# Mutating a minibinder against large ribosomal subunit protein bL21

The target was large ribosomal subunit protein bL21.

Target sequence: MVYAIVRAGGRQEKVSVGDFVTLNRVPGGAGSTIELPALLLVDGDKVTSAAADLAKVTVTAEILQDLRGPKIVIQKFKNKTGYKKRQGHRQELTKVKITGIK

Starting minibinder: SYEERIEKLRFKTVDDVVTNLANDLGYTGEEGRDTILFVIAVLADSFMERDKDKFKDKKAMERWAKRTKRELKRYARRRVKEIFAEAEAARNQ

In silico complex, binder last:
């Protein structure tokens, strides 16, 4: 019955211990621990929302693996000089597991 | 009544969350509004989850919980609009 809302890579996620979350790539290898900033903590009927109290909240996650998102093809034109170029791009992502909310 | 007491507490809680995000954590503008409203929607859903075992008449509970969730979300939208308008007025003095 405990969950938090965290900011992760410009998005917000509702998380509980044991959840898997995909973030924009973060540094660190598999097994590394990171912390995610909390916007809200809910523990049953207790809601924690004040900034000073949230600063004491620690949401921890373990890095599981690096991932790449779907390939996005970007087509560029050189104006009036005649060449077309295609560039592939894939978003760099990191899969994590939420290991603690304290 | 129990229902009245819980509703009052939940509206107070929603007001606190909106105010803290907007004023203390600095969520402003359209992106800030969307963030605050996301947080409130998640919170309101979890209130409904806690309601489902509190009443003998599940249909009455579901109607009350749905109404309360809708009212909390409407209240949050109004409060965000008010807080952002107050901040804009203060900047234009």
């Amino acid at each position: 019955m405990v969950y938090a809302i965290v900011r992760a890579g410009g998005r917000q996620e509702k998380v509980s211990v044991g959840d898997f979350v995909t973030l924009n790539r973060v540094p660190g290898g598999a097994g590394s621990t990171i912390e995610l900033p909390a916007l809200l903590l809910v523990d049953g009927d207790k809601v924690t929302s004040a900034a000073a109290d949230l600063a004491k909240v620690t949401v921890t996650a373990e890095i599981l693996q690096d991932l790449r998102g779907p390939k996005i093809v970007i087509q560029k034109f050189k104006n009036k000089t005649g060449y077309k170029k295609r560039q592939g791009h894939r978003q760099e992502l990191t899969k994590v597991k939420i290991t603690g909310i304290k | 009544s129990y229902e009245e007491r819980i509703e009052k507490l939940r509206f107070k809680t929603v007001d606190d969350v909106v105010t803290n995000l907007a004023n203390d954590l600095g969520y402003t503008g359209e992106e800030g509004r969307d963030t605050i409203l996301f947080v409130i929607a998640v919170l309101a859903d979890s209130f409904m989850e806690r309601d489902k075992d509190k009443f003998k008449d599940k249909k009455a509970m579901e109607r009350w919980a749905k109404r309360t969730k809708r009212e909390l979300k409407r209240y949050a939208r109004r409060r965000v609009k008010e807080i952002f308008a107050e901040a804009e007025a203060a900047r234009n003095q």

Nothing here was measured: all structures and effects on binding are computational predictions.

## Y27H+V42I

The binder's loop residue Y27 lay against target R7 and L39, and V42, in helix 2, against target Y3, I5 and K14. Predicted binding was essentially unchanged, so the starting design remained the incumbent. H27 made no lasting contact, while I42 kept valine's partners, suggesting room for a slightly larger β-branched side chain.

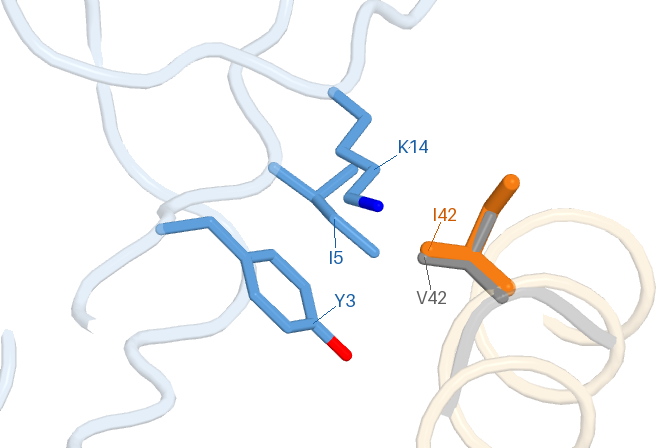
V42I beside target Y3, I5 and K14, with the old side chain gray, the new one orange and target residues blue. Only one of the repeated predictions is pictured each time, with dashes for its possible hydrogen bonds; the text goes by what most predictions agree on, which may be fewer bonds.

## V17A+L25F+E31F

Binder V17, in helix 1, packed against target L40 and S49, loop residue L25 met A51, and E31, in helix 2, grazed G10. The mutant was computed to be strongly unfavorable. Both phenylalanines reached target L39, which binder Y27 lost, while A17 hardly reached its partners. The aromatic contacts probably could not replace valine's packing.

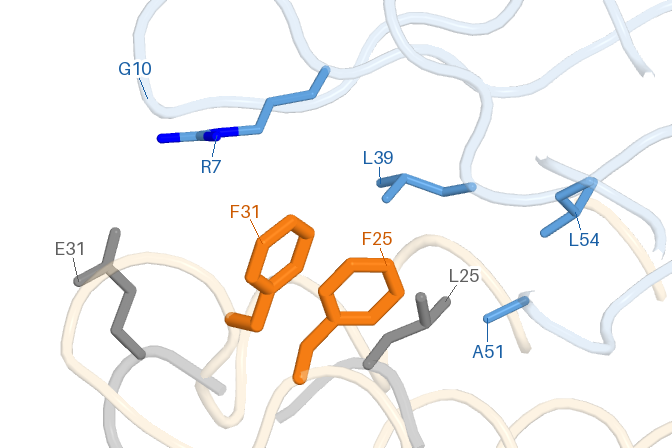
L25F and E31F with target R7, G10, L39, A51 and L54.

## N20T+Y27R

In helix 1, binder N20 hydrogen-bonded to target S49, including its backbone; Y27 rested on R7 and L39. These mutations were expected to reduce affinity. T20 still touched S49 but lost the hydrogen bonds, perhaps being too short, and R27 found no stable partner.

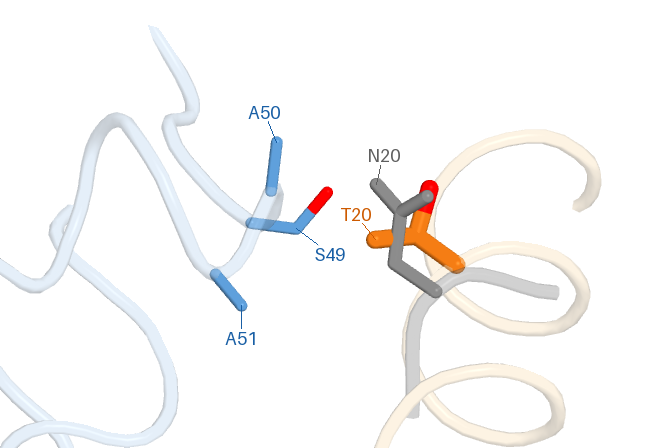
N20T with target S49, A50 and A51.

## V17L+L21F

Both mutations enlarged helix 1 residues: V17, against target L40 and S49, and L21, which brushed L39. Predicted binding was far weaker. The mutant could not be placed reliably on the target, possibly because the added bulk kept the helix from seating.

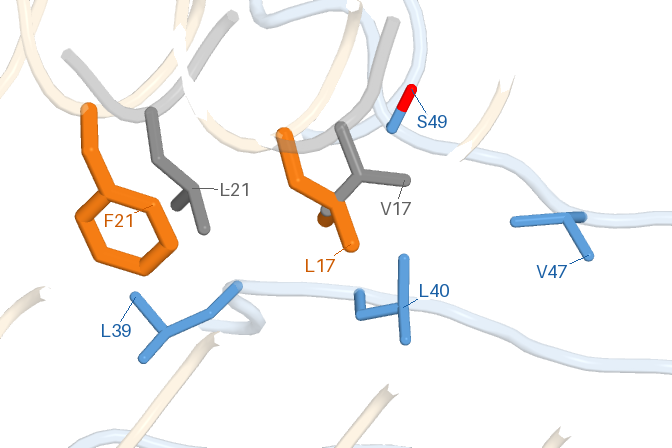
V17L and L21F overlaid on the incumbent's pose, near target L39, L40, V47 and S49.

## V17N+F38Q

Binder V17 contacted target L40 and S49, and F38, in helix 2, lay on Q12. Replacing both with amides was expected to reduce affinity sharply. No convincing complex emerged; the lost hydrophobic surface is a plausible cause.

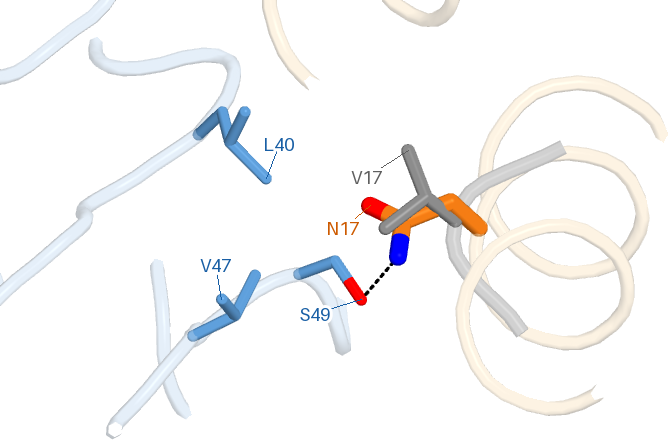
V17N with target L40, V47 and S49.

## L21V+R50F

Binder L21 only skimmed target L39, whereas R50, in helix 2, formed a salt bridge with D45. The pair was computed to be highly unfavorable. The binding mode became uncertain. Phenylalanine cannot pair with a carboxylate, though shortening L21 may also have mattered.

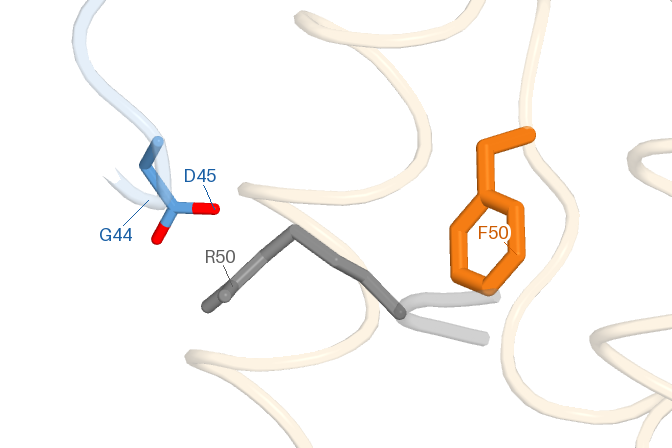
R50F overlaid on the incumbent's pose, near target G44 and D45.

## N20R+L25I+L43R

Binder N20 bonded to target S49, L25 touched A51, and L43, in helix 2, packed against L40. Predicted binding was weaker. The binder adopted a different pose, with R20 and I25 disengaged and R43 just reaching target F20. A charge facing hydrophobic L40 may have disfavored the original arrangement.

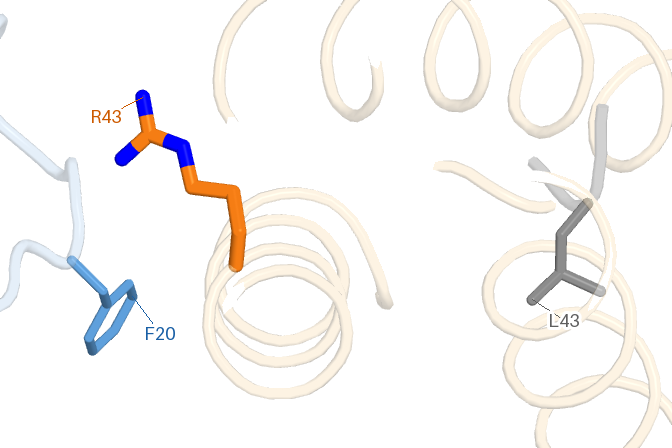
L43R near target F20, with the old binder overlaid on the new pose.

## I6L+V39T

Binder I6, in helix 1, had no regular target contact, while V39, in helix 2, sat on target I5 and L40. A large reduction in affinity was expected, and no reliable pose was found. Threonine has valine's shape, so the likelier culprit is its hydroxyl, placed between hydrophobic side chains.

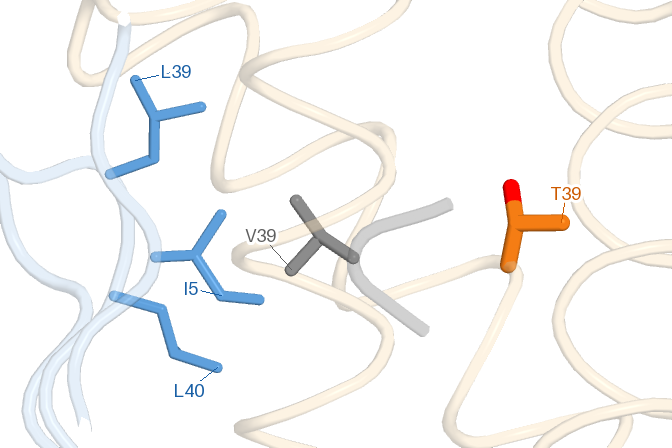
V39T overlaid on the incumbent's pose, near target I5, L39 and L40.

## T13Y+D16E+Y27L

In helix 1, binder T13 touched target V47 and D16 grazed S49; Y27 met R7 and L39. This combination was computed to be very unfavorable. Its placement was unresolved. Tyrosine may be too large beside V47, but the three effects cannot be separated.

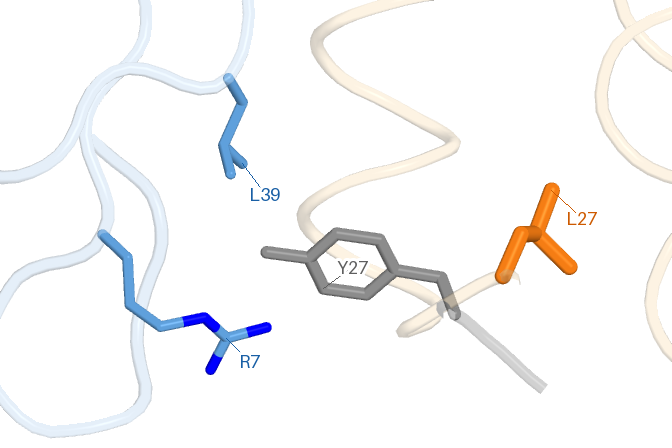
Y27L overlaid on the incumbent's pose, near target R7 and L39.

## D24N+K73M

Binder D24, late in helix 1, made glancing contact with target A51, and K73, in helix 3, had no steady partner. The mutations were expected to enhance affinity, and this mutant became the incumbent. N24 packed against A51 and hydrogen-bonded to the S49 backbone, while M73 stayed off the interface. An amide can donate a hydrogen bond where a carboxylate cannot, which may explain the gain. Elsewhere, binder F38 picked up target I5, while L25 lost A51 and Y27 lost L39.

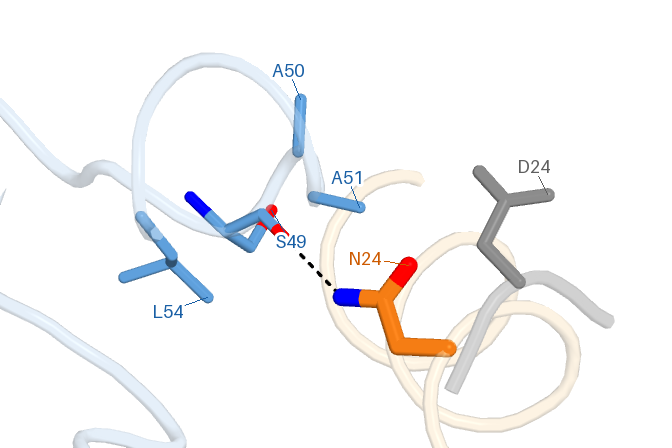
D24N with target S49, A50, A51 and L54.

## N20L+L21M+R50M

In the new incumbent, N20 bonded to target S49 and touched A50, L21 met L39, and R50 lay against G44 while pairing with D45. Predicted binding was much weaker, with no trustworthy pose. Hydrophobic replacements could supply neither the hydrogen bond nor the salt bridge, a likely reason.

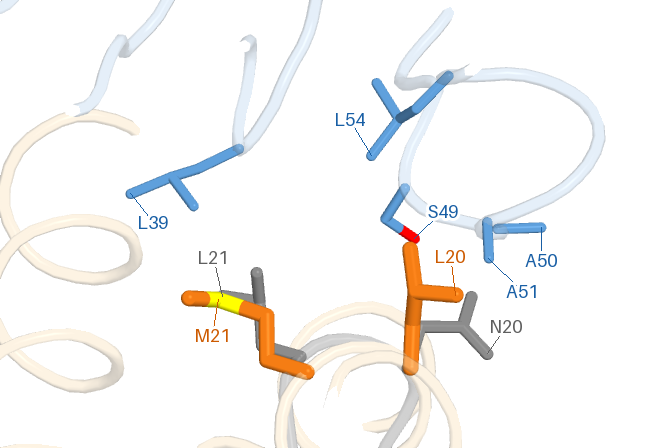
N20L and L21M overlaid on the incumbent's pose, near target L39, S49, A50 and A51.

## R10N+V17L+E31A

Binder R10, in helix 1, lacked a steady partner, V17 packed against target L40 and S49, and E31 now formed a salt bridge with R7. The mutant was expected to reduce affinity greatly. The bridge vanished, N10 made no contact and L17 only skimmed the surface. Binder T13, L21 and F38 also lost packing, as though leucine propped helix 1 away.

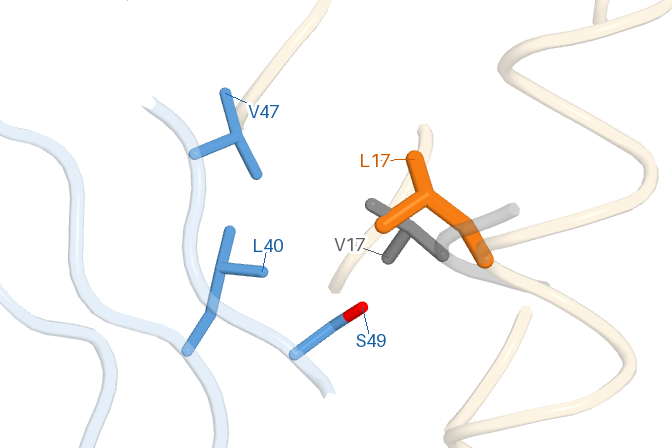
V17L with target L40, V47 and S49.

## N20F+F38W+R50N

Binder N20 engaged target S49 and A50, F38 covered I5 and Q12, and R50 paired with D45. These substitutions were computed to be severely unfavorable. No dependable complex was obtained. Two polar anchors were removed, and tryptophan may have added crowding.

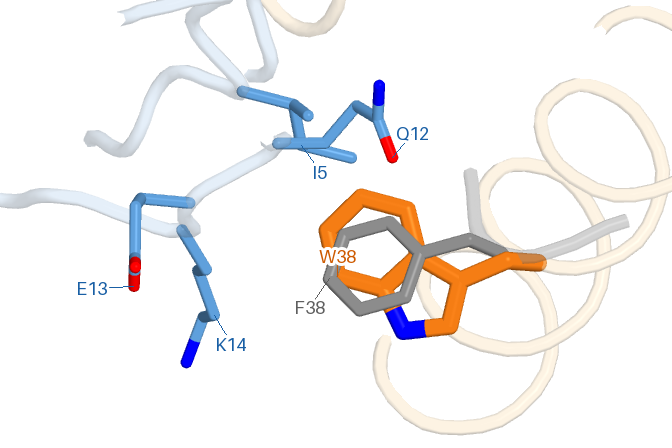
F38W overlaid on the incumbent's pose, near target I5, Q12, E13 and K14.

## D16N+N24I+V42L

Binder D16 brushed target S49, N24 bonded to its backbone and touched A51, and V42 contacted Y3, I5 and K14. Predicted binding was considerably weaker. N16 behaved like aspartate, but I24 lost the hydrogen bond and L42 retained only I5. Since isoleucine had kept all the contacts at 42, leucine's problem was probably shape rather than size.

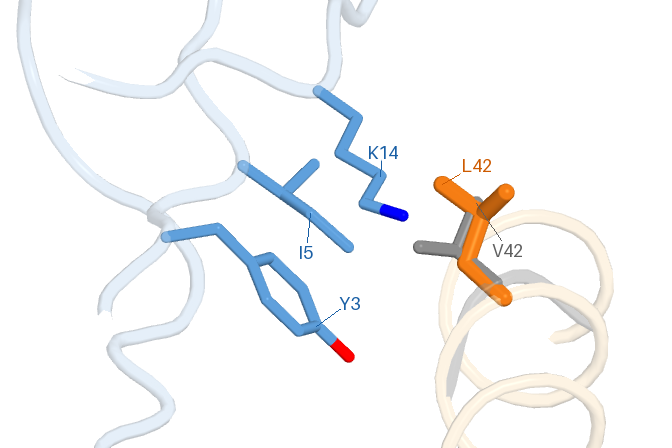
V42L with target Y3, I5 and K14.

## R10V+E31K+F38M

Binder R10 had no lasting contact, E31 paired with target R7, and F38 lay across I5 and Q12. Affinity was expected to fall steeply. V10 and K31 had no stable partners, and M38 kept only Q12. Binder F47 gained target V47, while V17 lost S49. Putting a positive charge near R7 plausibly contributed.

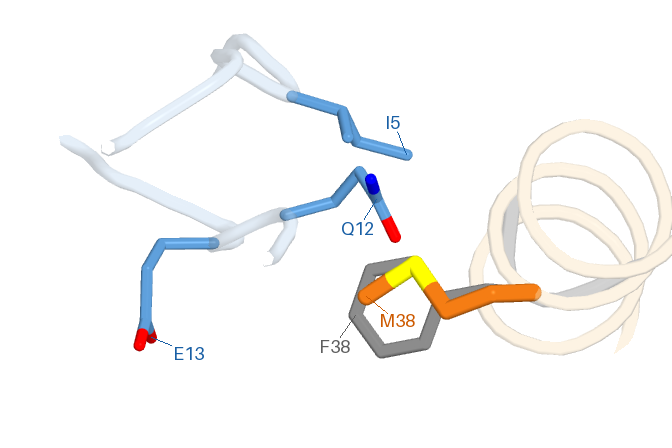
F38M with target I5, Q12 and E13.

## N20L+F38D+R50S

The binder residues replaced were N20, on target S49 and A50, F38, on I5 and Q12, and R50, on G44 and D45. The computed effect was strongly unfavorable, and the pose was left in doubt. Losing a hydrogen bond, aromatic packing and a salt bridge together probably left too little to orient the binder.

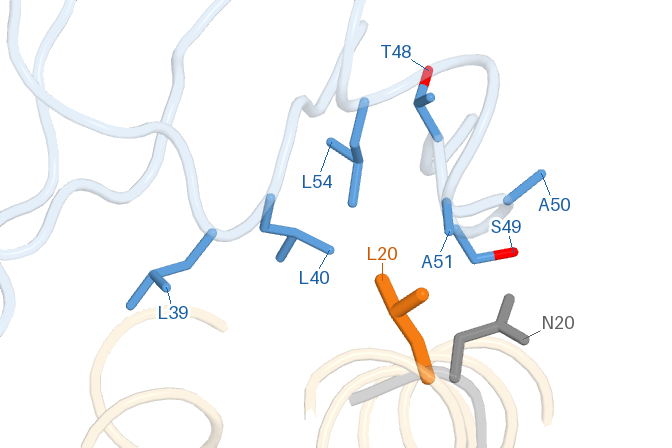
N20L overlaid on the incumbent's pose, near target L40, S49, A50 and A51.

## D16E+V39I+A60E

Binder D16 grazed target S49, V39 sat on I5 and L40, and A60, in helix 3, had no steady contact. Predicted binding was stronger, making this the incumbent. I39 kept valine's partners and added target L39, while E16 remained marginal and E60 stayed clear of the target. Fuller hydrophobic packing is the likeliest explanation, although binder L21 lost L39, F38 lost I5, and Y27 lost a hydrogen bond to R7.

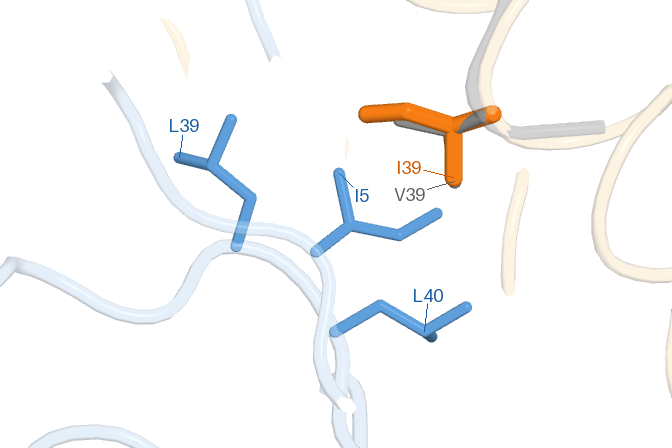
V39I with target I5, L39 and L40.

## F11L+R33A

Neither binder F11, in helix 1, nor R33, in helix 2, contacted the target consistently. The mutant was expected to reduce affinity, and the incumbent stayed. The new residues made no steady contacts either, so the interface does not explain this result.

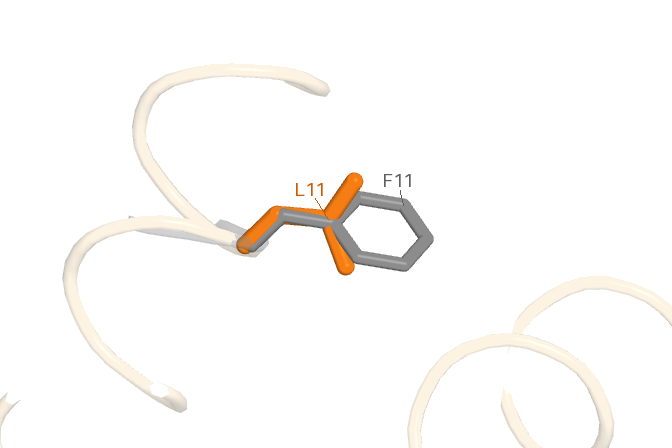
F11L, with no target residue close enough to be drawn.

## What bL21 wants from a binder

The best design carried D16E+D24N+V39I+A60E+K73M. Its interface was confidently modelled, and its predicted binding was stronger than the starting design's.

Final sequence: SYEERIEKLRFKTVDEVVTNLANNLGYTGEEGRDTILFIIAVLADSFMERDKDKFKDKKEMERWAKRTKRELMRYARRRVKEIFAEAEAARNQ

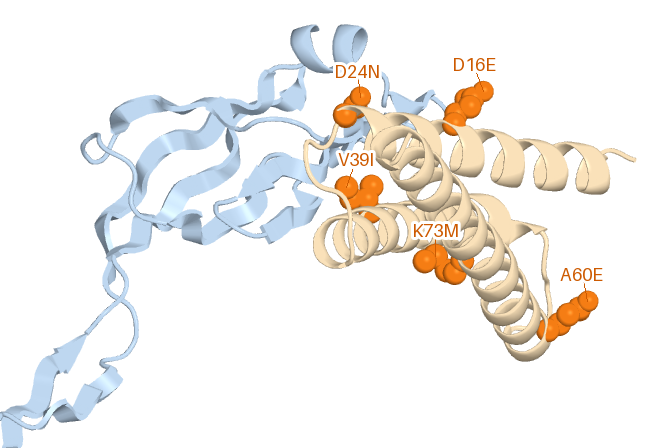
The final complex, with the target pale blue, the binder pale orange and side chains that differ from the start as orange spheres.

No mutation was tested alone, so preferences at individual positions are inferences. The predictions favor β-branched hydrophobic residues on the target's strands: valine at binder position 17 against L40, isoleucine at 39 against I5, L39 and L40, and valine or isoleucine at 42 against Y3, I5 and K14. Around them, binder T13 and L43 met target V47 in the final model, and T35 and F38 covered Q12.

The predictions also favor specific polar partners at the edges: asparagines at binder positions 20 and 24 for target S49, and arginine at 50 for D45. Binder S46, never varied, hydrogen-bonded to target Y3.

They argue against polar or charged residues at binder positions 17, 39 and 43, alanine at 17, leucine at 17 or 42, and swapping the polar anchors for hydrophobic side chains. Every mutant that replaced binder L21, E31 or F38 also had weaker predicted binding, so those are best kept.